The surface covered by this nanobody, on a zinc-binding dehydrogenase from Gammaproteobacteria, combines parts of three helices with a strand and neighboring loops. It mixes small nonpolar side chains, charged groups and exposed backbone.

Target sequence: AHAVRRAEIKAEQNVLVIGAGPSGLATAAIARAKGAHVVVADIDCQRRQHVVDHLAINVFDPTQEGFIAALSEVFGGELACVVLDATG

Starting nanobody: QVQLVESGGGLVQAGGSLRLSCAASGSSIKYYFSGWYRQAPGKQRELVAAINNDGLTKYADSVKGRFTLSRDNAKNTVYLQMNSLKPEDTAVYYCNVGDYGRYWGQGTQVTVSS

The two are predicted to dock like this:
């Protein structure tokens, strides 16, 4: 919630959350609740599964080939408007 | 823009099976979190099954072991195989592609009679 409020996330924005730990999951959930188009990225499969289990949003492994292309496609050919680093 | 066409719904007796299909056009579904939701009269829409672009899946507890989600990227189609159907499974089933209801089908009715 703190990162989302600090970044002033708004509806229809393309938001990339880097990191799917507790802070990242909370950030993604709040951004989604505000109507943003949210993608989460994490290299850890168990953390990606946690996003799948609790949120209905795209989650990617940023080290996989094609990550940038997939991200661009999900964001409708546009870049992320906001990038939130929740690795920490 | 992604357009979604659901098919495969209908009336079936308890214990029976149905296979729902969701054919997508306008974009490749391989990039998207996608799956199926359902809504019974007077109830909130609930997630039934979903698949992430990397193949990770989630099923609602009420359907685990009975429903199987699959995706055919070449046909740009998501399927829901529903076995051992119960009257409680009666609902309108909606295909969803993308986050937070971005692309939805019109819904297909599934009615399971006792």
């Amino acid at each position: 919630a703190h990162a989302v409020r600090r970044a002033e996330i708004k509806a229809e924005q393309n938001v990339l959350v880097i990191g799917a730990g507790p802070s990242g999951l909370a950030t993604a959930a709040i951004a989604r609740a505000k109507g943003a188009h949210v993608v989460v990225a994490d290299i850890d499969c168990q953390r990606r599964q946690h996003v799948v289990d609790h949120l209905a949003i795209n989650v990617f492994d940023p080290t996989q080939e094609g990550f940038i292309a997939a991200l661009s496609e999900v964001f409708g050919g546009e870049l992320a408007c906001v990038v939130l680093d929740a690795t920490g | 823009q992604v357009q979604l066409v659901e098919s495969g719904g209908g009336l079936v007796q308890a214990g029976g099976s149905l296979r729902l299909s969701c054919a997508a056009s306008g974009s490749s579904i391989k990039y998207y979190f996608s799956g199926w939701y359902r809504q019974a009269p007077g109830k909130q829409r609930e997630l039934v099954a979903a698949i992430n672009n990397d193949g990770l899946t989630k099923y609602a507890d009420s359907v685990k072991g009975r429903f199987t989600l699959s995706r055919d990227n070449a046909k740009n189609t998501v399927y829901l195989q529903m076995n051992s159907l119960k009257p409680e499974d009666t609902a309108v089933y909606y295909c969803n592609v993308g986050d937070y209801g971005r692309y939805w089908g019109q819904g297909t009715q599934v009615t399971v009679s006792s």

Residues are numbered sequentially along each chain, without an antibody numbering scheme. Every structure here is predicted, and every outcome comes from scoring a modelled interface rather than from measurement. Each variant is compared with the parent, the best design up to that point.

The variant N52D, D99G, Y100T gives a large predicted loss. In the parent, binder Asn52 hydrogen-bonds to the backbone of target Val59, while binder Asp99 and Tyr100 rest against target His37 and Arg32, respectively. The variant has no reliable pose, so its contacts cannot explain the loss.

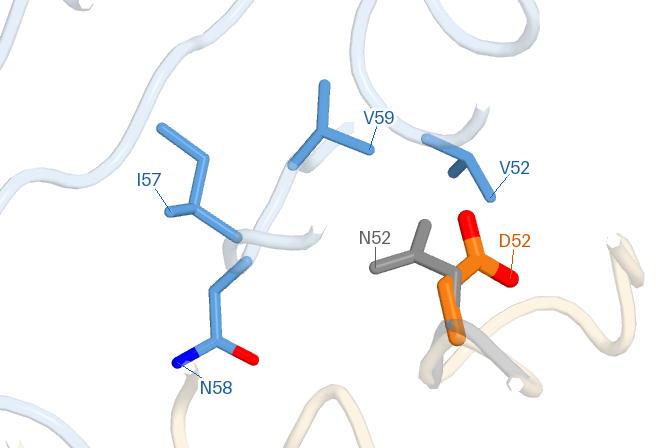
N52D near target Val52 and Val59, with the old side chain gray, the new one orange and target residues blue. The close-ups each come from a single predicted structure, whose polar contacts are dashed; a bond that most other predictions lack is treated as absent in the text.

Together, Y31T, N52F and Y100R score far below the parent. They remove binder Tyr31 from target Ala70 and Glu73, replace the hydrogen-bonding amide at binder 52, and introduce a positive charge where Tyr100 met target Arg32. Any of these could matter, but the placement is too uncertain to tell.

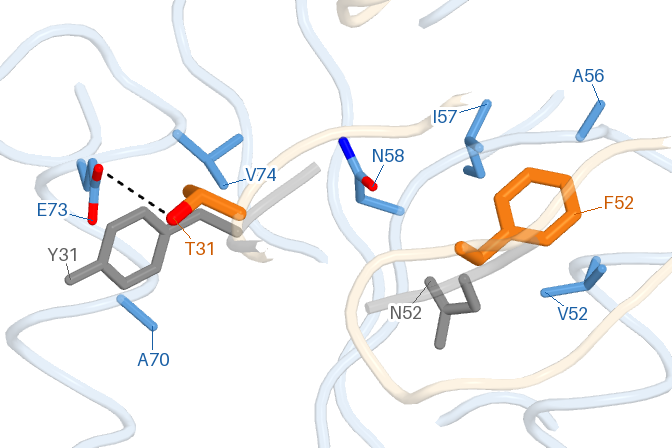
Y31T and N52F with target Val52, Ala70 and Glu73.

Combining Y32R with D99Y is predicted to weaken binding sharply. Binder Tyr32 had covered target Glu73 and Val74 and hydrogen-bonded to the Glu73 backbone, while a bulky ring now replaces Asp99 in CDR3. No dependable complex emerges.

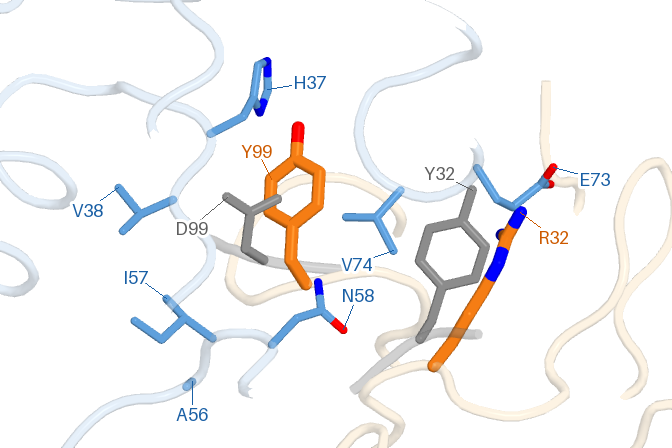
D99Y and Y32R laid onto the parent's pose, near target His37, Glu73 and Val74.

L56F alone is computed to be unfavorable. In CDR2, binder Leu56 nestles against Cys45, Arg48, Gln49 and Val52 of a target helix. A rigid ring may fit there less well than a branched chain, although the variant's pose is uncertain.

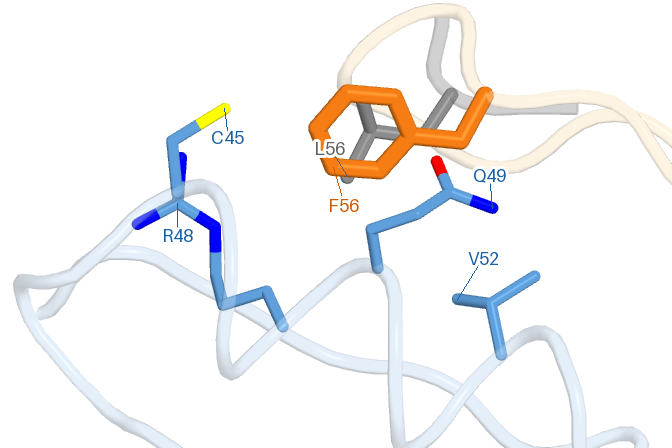
L56F beside target Cys45, Arg48, Gln49 and Val52.

The pair F33H and Y100W scores below the parent. Binder Phe33 lies on a largely nonpolar patch of target Val52, Ala56, Ile57 and Asn58. Histidine may be too polar for it, but the larger ring at binder 100 could also be responsible, and no trustworthy pose distinguishes them.

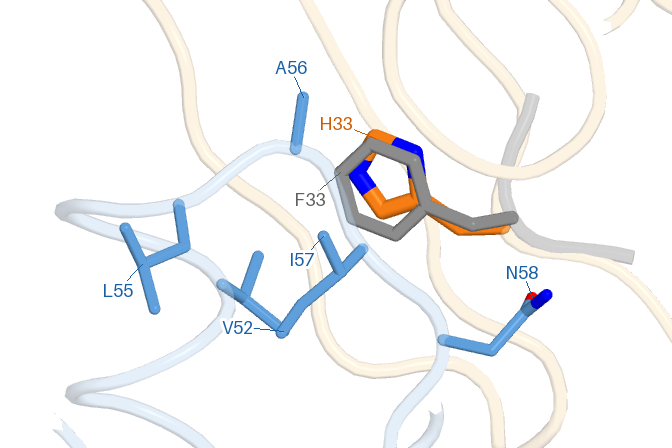
F33H with target Val52, Ala56, Ile57 and Asn58.

F33L, N52Y and R102S bring a large predicted loss. Besides changing two binder residues that touch target Val52, they remove Arg102, which reached target His37 and hydrogen-bonded to the Val74 backbone. What replaces these contacts is unresolved.

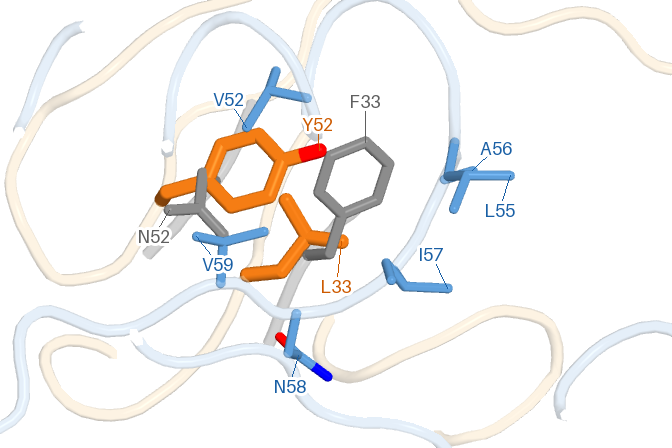
F33L and N52Y near target Val52, Ile57 and Val59.

With F33Y, N52S and D99S, binding is predicted to diminish. Binder Tyr33 loses contact with target Val52, and the shorter Ser52 no longer bonds to target Val59. Binder Ser99 finds target Ile57 and a hydrogen bond to the Val38 backbone, apparently too little compensation.

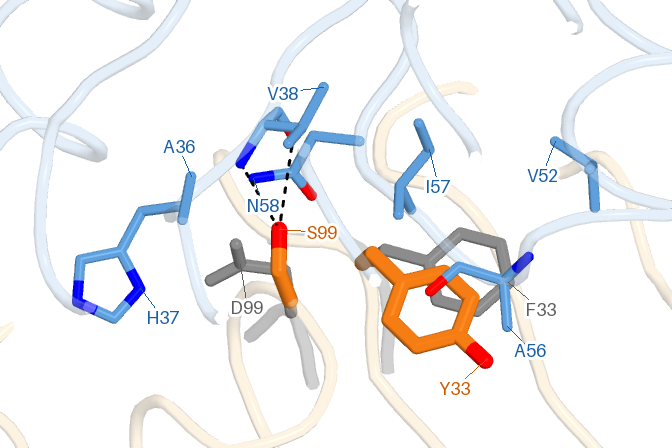
F33Y and D99S with target Val38, Val52 and Ile57.

D99G by itself gives a predicted gain and becomes the parent. Binder Gly99 gives up aspartate's contact with target His37 and only grazes Ala56. Binder Arg102 gains a hydrogen bond to target His37, while binder Lys58 leaves target Val52. Removing the side chain may let CDR3 settle more comfortably.

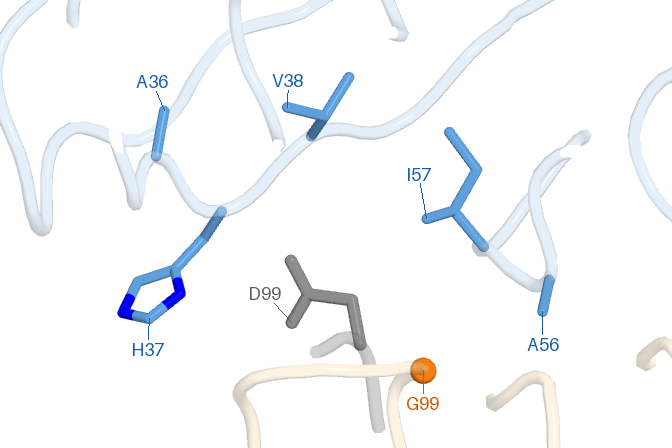
D99G near target His37 and Ala56.

Adding Y32N and G101N is predicted to strengthen binding, and both are carried forward. Binder Asn32 trades the bond to target Glu73 for one to Asn58, still touching Val74. Where binder Gly101 merely brushed target His37, Asn101 lies against Gly35 and hydrogen-bonds to the backbones of target Arg32 and Ala36. Amides suit exposed backbone, though neither mutation can be credited separately.

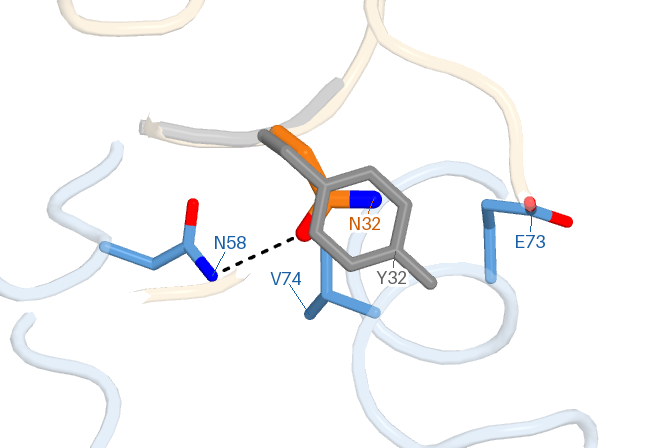
Y32N with target Asn58, Glu73 and Val74.

N32F with N101Q scores below this new parent. Binder Phe32 covers target Glu73 and Val74 but cannot hydrogen-bond to Asn58 through its ring. Binder Gln101 still touches target Gly35 yet loses both backbone bonds, suggesting that one extra carbon misplaces the amide.

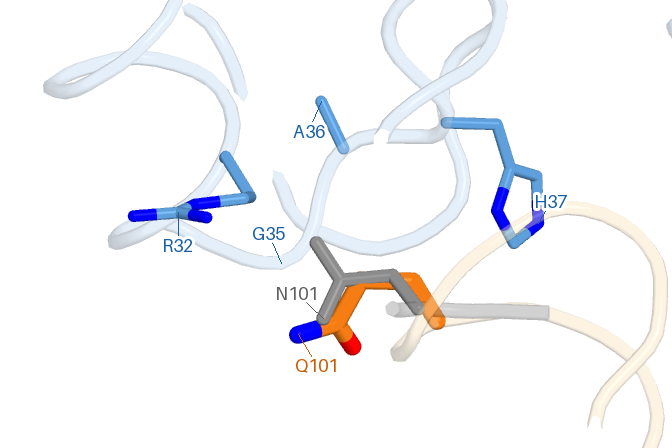
N101Q beside target Arg32, Gly35 and Ala36.

N32Y and G99N produce a predicted loss. Binder Tyr32 exchanges the bond to target Asn58 for its original one to Glu73, and binder Asn99 bonds to the backbones of target Val38 and Asn58. However, binder Asn53 loses its bond to target Val59, and binder Leu56 leaves target Cys45. New hydrogen bonds can come at a cost elsewhere.

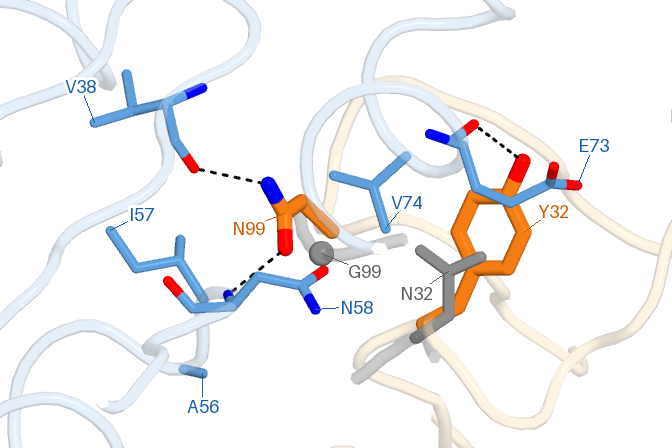
N32Y and G99N with target Val38, Asn58 and Glu73.

The combination N32W, F33L, Y100E is computed to be favorable and becomes the parent. Binder Trp32 keeps target Val74 but drops the Asn58 bond, and binder Leu33 regains target Val52, which Phe33 had ceased to touch. Binder Glu100 stays against target Arg32, a plausible charge match although no salt bridge appears. Several hydrogen bonds vanish, so packing or electrostatics may account for the joint gain.

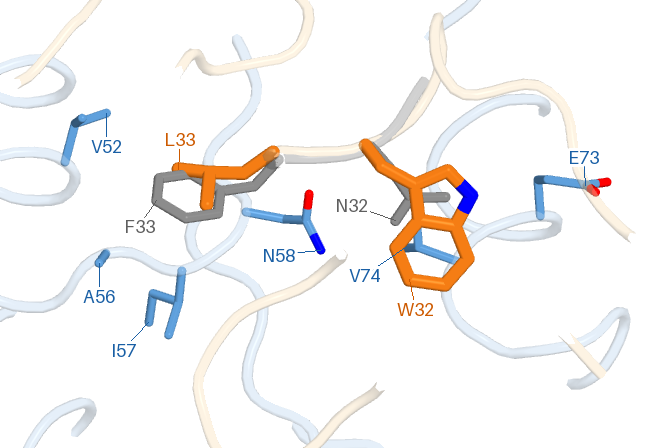
F33L and N32W near target Val52, Asn58 and Val74.

L33Y is predicted to weaken binding. Binder Tyr33 retains target Ala56, Ile57 and the backbone bond to Asn58, but misses Val52, as it did earlier. This single change suggests that the patch prefers a compact nonpolar side chain to a longer, hydroxyl-bearing ring.

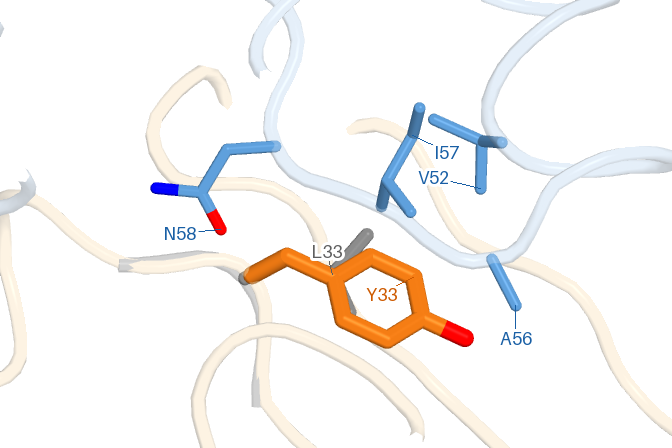
L33Y with target Val52, Ala56, Ile57 and Asn58.

N52E scores far below the parent. Binder Glu52 touches target Val52 and Val59 without asparagine's backbone hydrogen bond, and binder Leu33 slips off target Val52. An unpaired charge among valines is probably costly, while the poor showing of every variant lacking Asn52 suggests that its size and amide both matter.

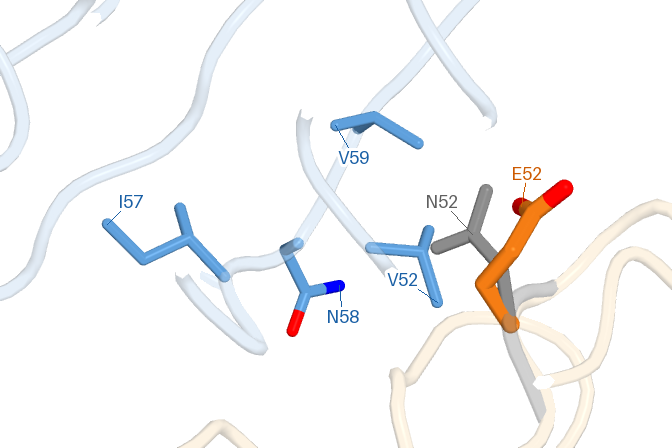
N52E beside target Val52 and Val59.

W32I paired with E100D is computed to be unfavorable. Binder Ile32 adds contact with target Glu73, but the shorter Asp100 leaves target Arg32 to hydrogen-bond with His37. Binder Asn101 also loses target Arg32 and Gly35, and Leu33 loses target Val52, which may outweigh the new contacts.

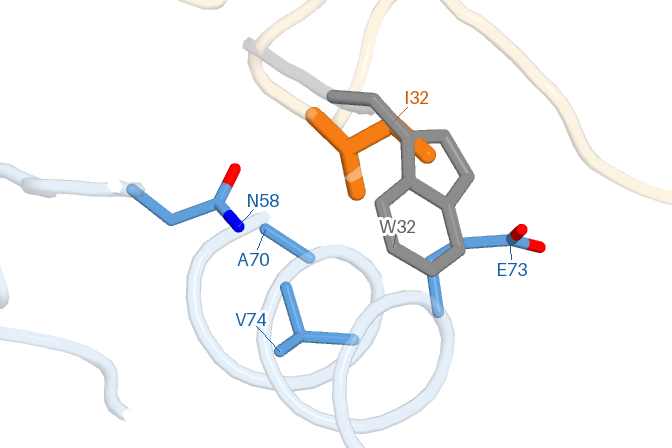
W32I near target Glu73 and Val74.

D54E and G98D are predicted to diminish binding. Binder Glu54 preserves the salt bridge to target Arg48, and binder Asp98 hydrogen-bonds to target Asn58, which glycine only skimmed. The cost may lie elsewhere: binder Asn52 loses its Val59 bond, Leu56 leaves target Cys45, and Glu100 leaves target Arg32.

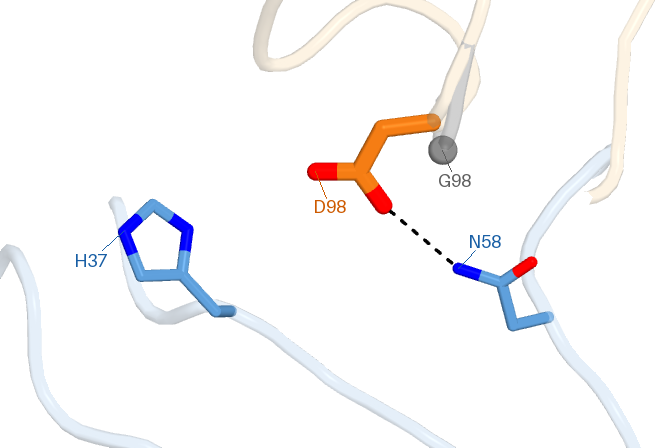
G98D with target His37 and Asn58.

The best design overall carries Y32W, F33L, D99G, Y100E and G101N. It scores far above the starting nanobody and has a confidently predicted interface.

Final nanobody: QVQLVESGGGLVQAGGSLRLSCAASGSSIKYWLSGWYRQAPGKQRELVAAINNDGLTKYADSVKGRFTLSRDNAKNTVYLQMNSLKPEDTAVYYCNVGGENRYWGQGTQVTVSS

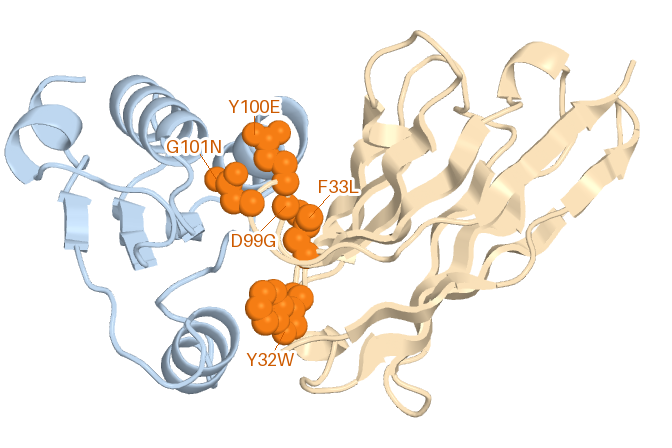
The final complex, with the target pale blue, the binder pale orange and the mutated side chains as orange spheres.

On this target, the predictions favor a small neutral amide at binder 52, bonded to the target's Val59 backbone, flanked by leucines at binder 33 and 56 that cover the Val52 patch and its helix. Binder Asp54 pairs with target Arg48. Binder Tyr31 and Trp32 cover the helix bearing target Ala70, Glu73 and Val74, although tryptophan's own contribution is not isolated.

In CDR3, the predictions favor glycine at 99 and, with evidence only from combined mutations, glutamate at 100 beside target Arg32 and asparagine at 101 against exposed backbone. Binder Arg102 spans target His37 and Val74. The clearest things to avoid are glutamate at binder 52, tyrosine at 33, phenylalanine at 56 and aspartate at 99, along with added hydrogen bonds that displace existing contacts.